Mutations in a minibinder for a Rahnella DUF5405 protein

The target was a DUF5405 family protein from Rahnella.

Target sequence: MRIEIDNKWVITSDKFQFILQEKGIAKSGKNEGEEVLKNASFHSKMDSLLRSLIMKEVRDSDVTSLREMDAKIDRVCMEISKTFTHLTAEQLSAEDA

Starting binder sequence: SKAMVIVFRILGTVLKAMRDMLKNAGAPKKDIRTLENMMREFENTYDRFKREVKRYPHEETDEMTRLMNRMFDLLLEMLKKMRQILN

Co-folded model of the target and the binder:
């Protein structure tokens, strides 16, 4: 699973966790000019990852508007997290009838 | 309000990826079309919201509030549909 956001953030997962990384461009070496992923953070649930990403993108004085909508944002993040749990569990199942 | 533009872009992008995961997992084409229709309405609402924020960059208008609430409702409805597809 790989989700790219704003050509800047990459979300991946392994068997046990979700990984948030930032895209960069290799500045030297044999991979110069190629995509590199950096500043990995690890989250057991998708809602934790999404809240972290939102805060990283929305620093500074705009925090006040986030507080007004915080409960609704949290609700959506939690529902995304629950849905990802079902989605990963169902990927290994065949639709047999 | 600029913060909320970013929030909805992030959340919208994640839901599009989730739709693609369902499609690749073989979800029924009718269900995917229903999700795509909901996503289209979300995108139209998001574009209106961006225009409202651009026009009133230092205010919180009643229209902004209505558009934000509609977008939250659409996100939750799409997630409910996705869980129904998985059930």
């Amino acid at each position: 699973m790989r989700i790219e956001i704003d050509n800047k953030w990459v979300i991946t997962s392994d068997k046990f966790q979700f990984i948030l990384q930032e895209k960069g461009i290799a500045k030297s070496g044999k991979n110069e000019g190629e995509e590199v992923l950096k500043n990995a953070s690890f989250h057991s649930k998708m809602d934790s990852l999404l809240r972290s990403l939102i805060m990283k993108e929305v620093r500074d004085s705009d925090v006040t508007s986030l507080r007004e909508m915080d409960a609704k944002i949290d609700r959506v993040c939690m529902e995304i997290s629950k849905t990802f749990t079902h989605l990963t569990a169902e990927q290994l199942s065949a639709e047999d009838a | 309000s600029k913060a909320m533009v970013i929030v909805f872009r992030i959340l919208g992008t994640v839901l599009k990826a989730m739709r693609d995961m369902l499609k690749n997992a073989g979800a029924p084409k009718k269900d995917i079309r229903t999700l795509e229709n909901m996503m289209r309405e979300f995108e139209n609402t998001y574009d209106r919201f961006k225009r409202e924020v651009k026009r009133y960059p230092h205010e919180e208008t009643d229209e902004m509030t209505r558009l934000m609430n509609r977008m939250f409702d659409l996100l939750l409805e799409m997630l409910k549909k996705m869980r129904q597809i998985l059930n």

All structures and binding effects described here were computed, not measured.

The first mutant carried I6V and T13V in the binder's first helix and showed no predicted change in affinity relative to the starting design. The shorter V6 kept contact with target E57 but lost V58, while V13 lay against target I5, as threonine had. The starting design remained the current lead.

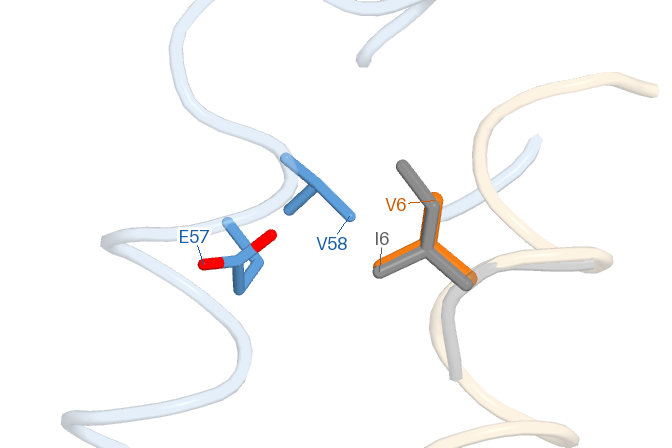
I6V near target E57 and V58, with the old side chain gray, the new one orange and target residues blue. These views use one predicted model apiece and draw its polar contacts as dashes; the text counts only contacts that most of the models share.

After F8L, the binder was predicted to hold the target about as tightly as the current lead did. Neither side chain made steady target contact from this first-helix position, and the mutation was dropped.

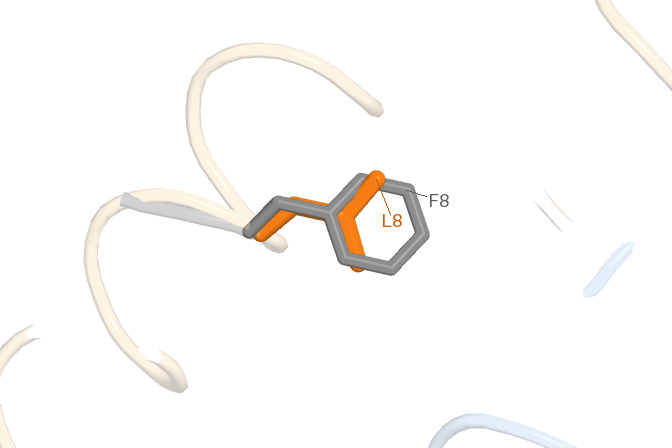
F8L, with no target residue close enough to draw.

With I6A, R9K, K50E and N69D, the binder was expected to bind equally well. A6 only grazed target E57, and K9 lost arginine's salt bridge to target D6. On the third helix, D69 turned a hydrogen bond with target K72 into a salt bridge, while position 50 stayed out of contact. Losses and gains may have cancelled, and none of the mutations was kept.

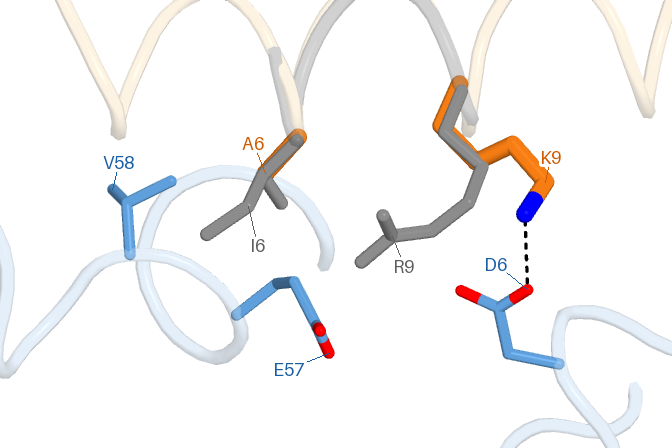
I6A and R9K near target D6, E57 and V58.

Compared with the current lead, the V7I mutant showed no change in computed affinity. Isoleucine retained the hydrophobic contacts with target I54 and I73 and also reached V58, while binder R83 lost its hydrogen bond to target T83. The extra methyl group seemed to fit, but was not adopted.

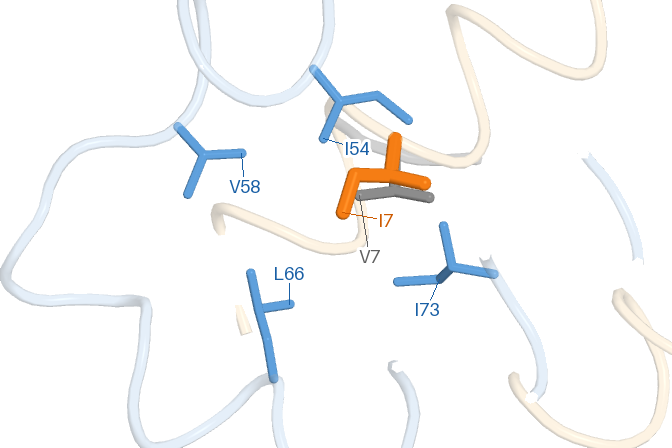
V7I among target I54, V58, L66 and I73.

After L76F, the modelled grip on the target was about as tight as before. The ring lay against target R75, V76 and E79, just as leucine had, and the hydrogen bond from binder R83 to target T83 was again lost. Greater bulk found no new partner, and leucine stayed.

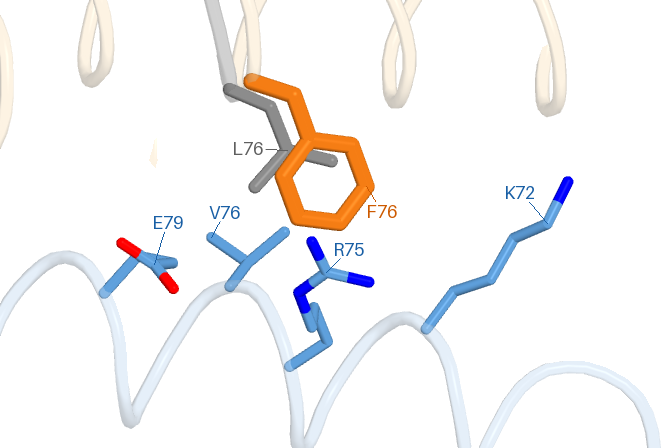
L76F beside target K72, R75, V76 and E79.

With F49L, the binder was predicted to bind better, and this mutant became the current lead. Neither residue, on the second helix, made steady target contact. Elsewhere, binder S1 gained a hydrogen bond to target S65, and binder V14 drew back from target I80. Altered packing within the binder may have been responsible, but the contacts did not explain the gain.

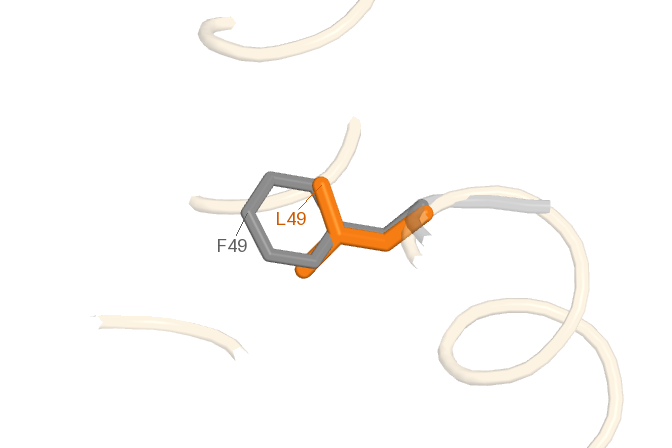
F49L, with no target residue close enough to draw.

The mutant carrying M18W, M21I, F72R and L76V showed a large loss of predicted affinity and was discarded. Binder M18 and M21 had shared target F84 and L87, while binder F72 and L76 had covered the target helix from M69 to E79. The mutant could not be placed reliably on the target, so its contacts were unknown. A bulky tryptophan or a charge in place of F72 could each have disrupted nonpolar packing, but neither was tested alone.

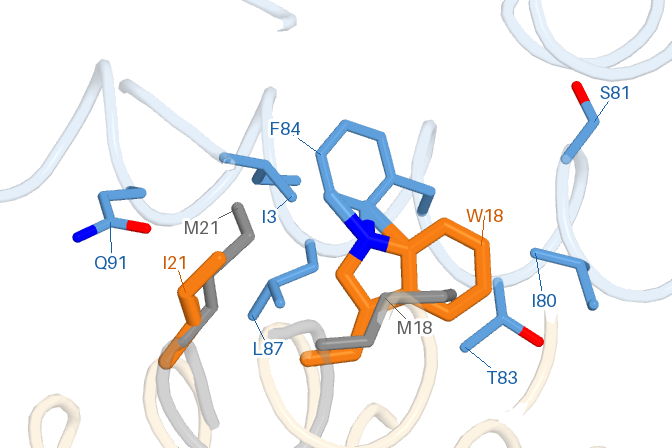
M18W and M21I near target I3, I80, T83, F84 and L87.

After E60Q and R83Q, the binder was predicted to hold on about as tightly as the current lead. Q60, in a loop, brushed target E68 and M69. Arginine at 83 had merely rested against target T83, whereas glutamine hydrogen-bonded to both T83 and E79. The pair was not retained.

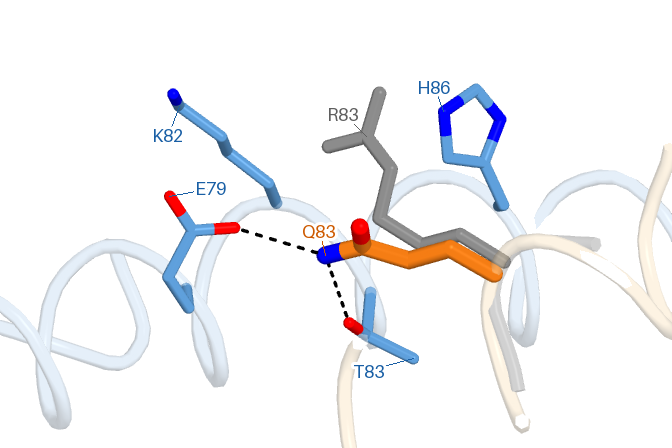
R83Q near target E79, K82, T83 and H86.

With V14I, the binder was expected to bind equally well. Valine had sat loosely in a hydrophobic patch, and isoleucine made firmer contact with target I3, L50 and I80. Filling this space brought no evident benefit, so valine stayed.

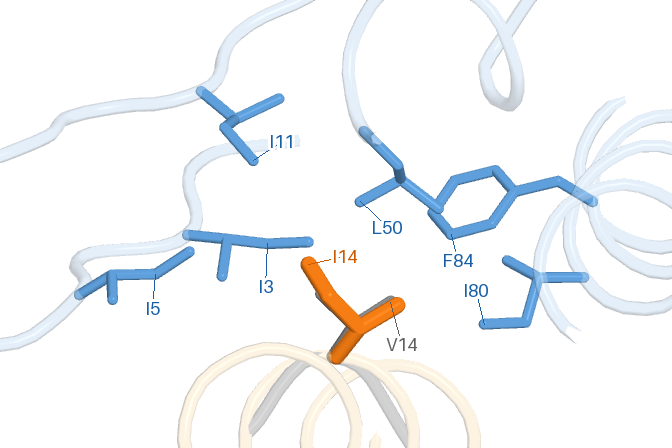
V14I among target I3, I5, I11, L50, I80 and F84.

Relative to the current lead, the mutant with M4V and L76K showed no change in predicted affinity. V4 kept target M69 but fell short of I73, and K76 gave up leucine's contacts with target R75, V76 and E79. Those contacts therefore appeared dispensable in this setting. The lead was unchanged.

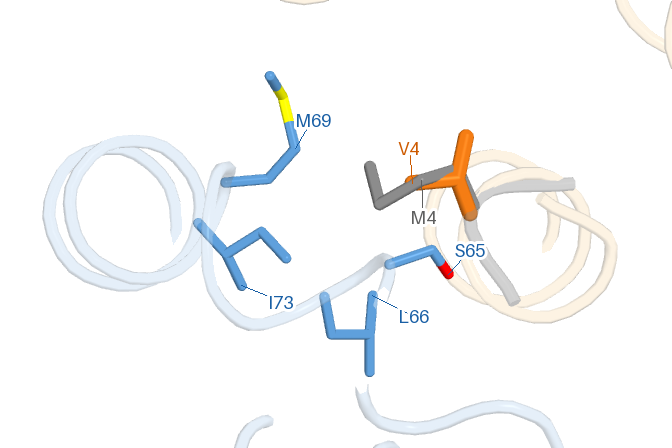
M4V near target S65, L66, M69 and I73.

After L76M and L79F, the binder was predicted to hold the target more loosely, and both were rejected. M76 preserved leucine's contacts. F79 kept target E79 and I80, added V76 and made a backbone hydrogen bond with target T83. However, binder L11 and L15 lost target V76 and I80, respectively, suggesting that the ring might have crowded the first helix away.

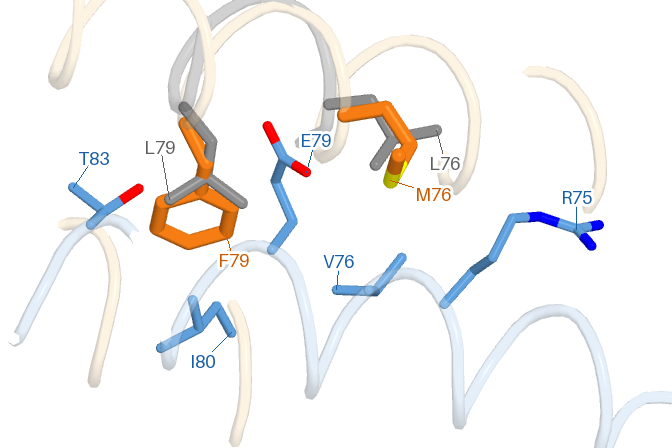
L79F and L76M near target R75, V76, E79, I80 and T83.

With L22F and R83E, the binder was expected to bind about as well as the current lead, which stayed in place. F22 added target T83 to its contact with L87, and E83 hydrogen-bonded to that threonine. Possibly offsetting this, binder M18 lost target L87 and binder L86 lost target E90.

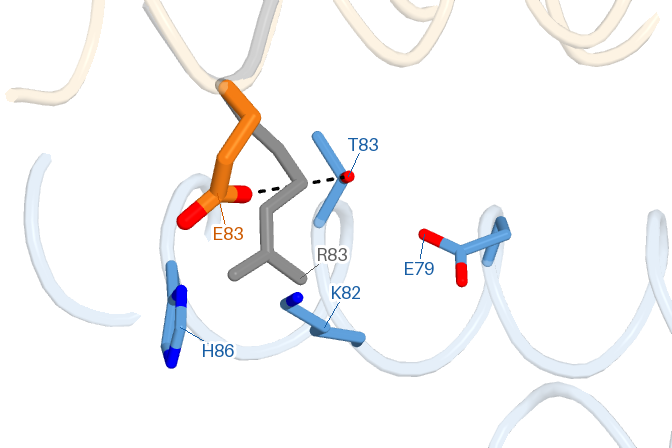
R83E near target E79, K82, T83 and H86.

The mutant carrying M4L, M68Q, M82G and R83Q showed a gain in predicted affinity and became the current lead. L4 kept target M69 and exchanged I73 for L66. Q68 only skimmed target M69, and G82 lost methionine's faint contact with target T83. Q83 hydrogen-bonded to target T83 and E79, including the latter's backbone. Binder V14 settled against target I80 and F84, although some other hydrophobic contacts lapsed. Since R83Q had brought no gain alongside E60Q, its hydrogen bonds could not be given sole credit.

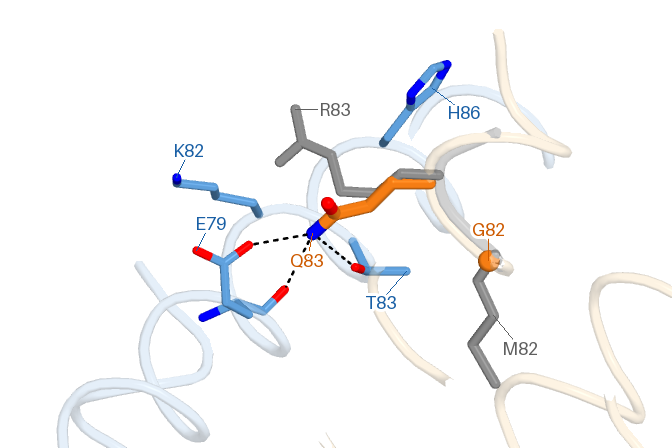
R83Q and M82G near target E79, K82, T83 and H86.

After S1Y, I6V, F72I and L76I, the modelled hold on the target was far looser, and the mutant was discarded. Y1 lost serine's hydrogen bond to target S65, V6 lost target V58, I72 lost target I73, and I76 kept only target V76. Because substitutions at 6 and 76 had been tolerated earlier, suspicion fell more on the loss of S1 or of the long-reaching F72 ring.

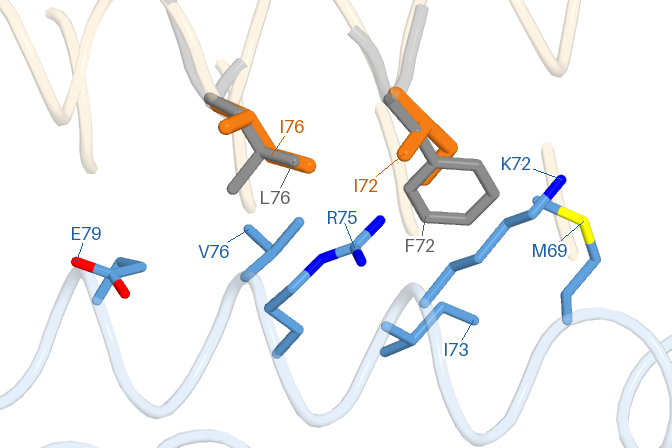
F72I and L76I along target M69, K72, I73, R75, V76 and E79.

With L11F and A17V, the binder was predicted to bind equally well. L11 had made only glancing contacts, whereas phenylalanine nestled against target I54, V76, C77 and I80. V17 met target I3, as alanine had, and binder I10 lost target E57. There was apparently room for both larger residues, but neither was carried forward.

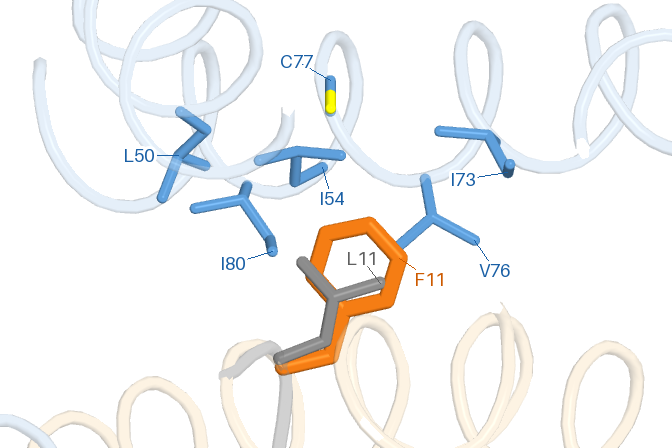
L11F among target L50, I54, I73, V76, C77 and I80.

Compared with the current lead, the R19I mutant showed no change in computed affinity. Neither side chain engaged the target from this first-helix position. Binder L11 regained target V76, but arginine was kept.

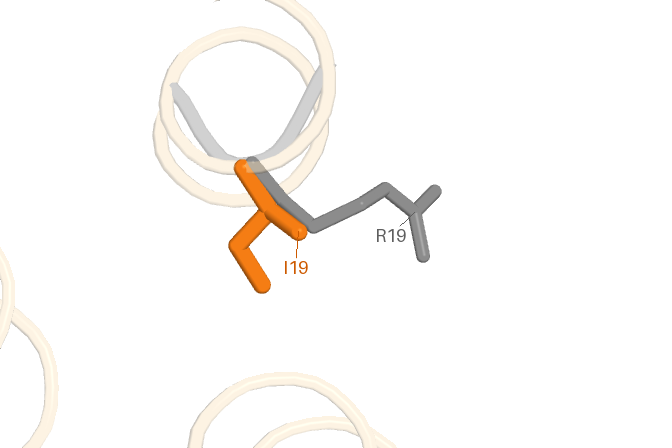
R19I, with no target residue close enough to draw.

After A3V and I6V, the binder was predicted to hold the target far more loosely, and the pair was rejected. V3 added target D62 to alanine's contacts with V58 and L66, while V6 again lost target V58. I6V had been tolerated in the first mutant, so a plausible inference was that branched valine fitted poorly in alanine's place, though A3V was never isolated.

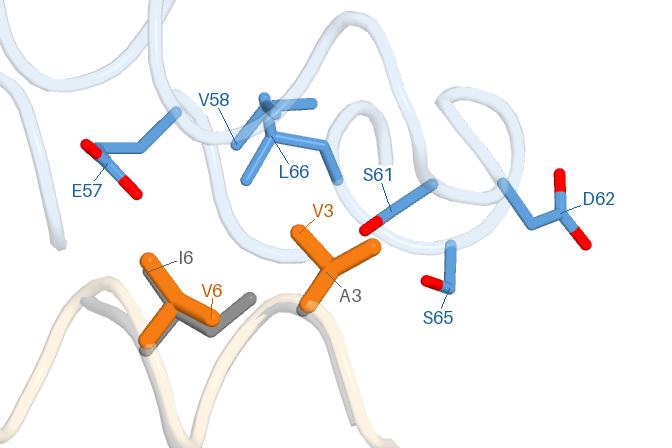
A3V and I6V near target E57, V58, D62, S65 and L66.

With R9N and L15A, the binder was expected to bind better, and both were kept. N9 replaced the salt bridge to target D6 with a hydrogen bond, and A15 gave up leucine's contact with target I80. Binder L11 regained target V76, while binder N69 lost its hydrogen bond to target K72. Smaller side chains may have let the first helix settle, but the contacts offered no clear explanation.

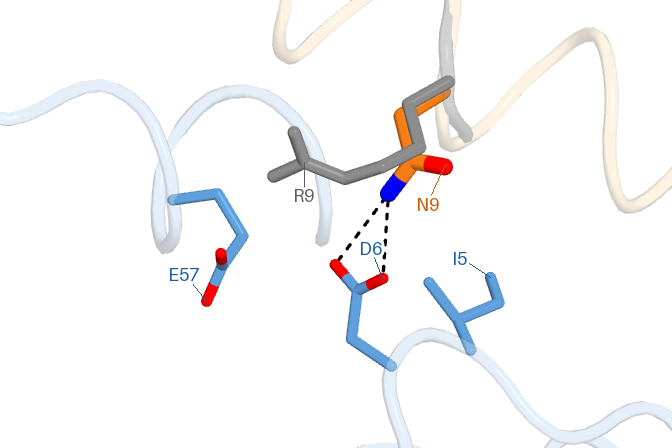
R9N near target I5, D6 and E57.

This mutant was the best design overall, with a confidently modelled interface and far better predicted binding than the starting design. It carried M4L, R9N, L15A, F49L, M68Q, M82G and R83Q.

Final binder sequence: SKALVIVFNILGTVAKAMRDMLKNAGAPKKDIRTLENMMREFENTYDRLKREVKRYPHEETDEMTRLQNRMFDLLLEMLKKGQQILN

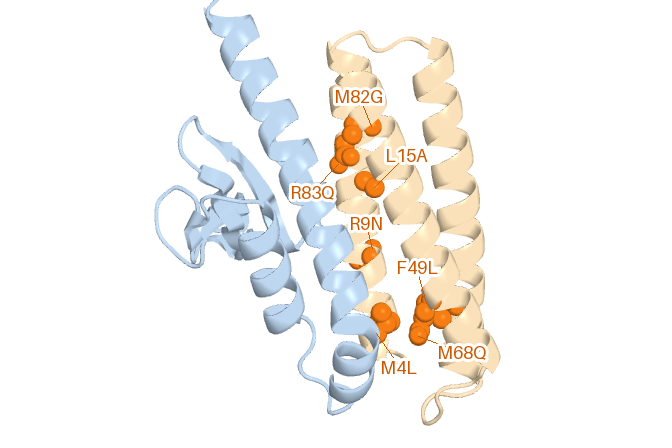
The final complex, with the target pale blue, the binder pale orange and the side chains that differ from the start as orange spheres.

The predictions favored a largely hydrophobic face built from the binder's first and third helices. Binder L4, V7 and F72 covered target I54, L66, M69 and I73, while binder I10, T13 and A17 met the target's strand residues I3 and I5. Binder V14, M18, M21, L22 and L79 covered the patch around target I80, F84 and L87. At the margins, the favored design placed small or neutral polar residues: alanine at 3 against target V58 and L66, and S1, N9 and Q83 hydrogen-bonded to target S65, D6, and E79 and T83, respectively.

Extra bulk at binder positions 7, 11 and 14 was tolerated without predicted benefit, and leucine at 49 helped without steady target contact. The changes to avoid, on these predictions, were replacing F72 and enlarging A3 or L79, although each had been tested only alongside other mutations.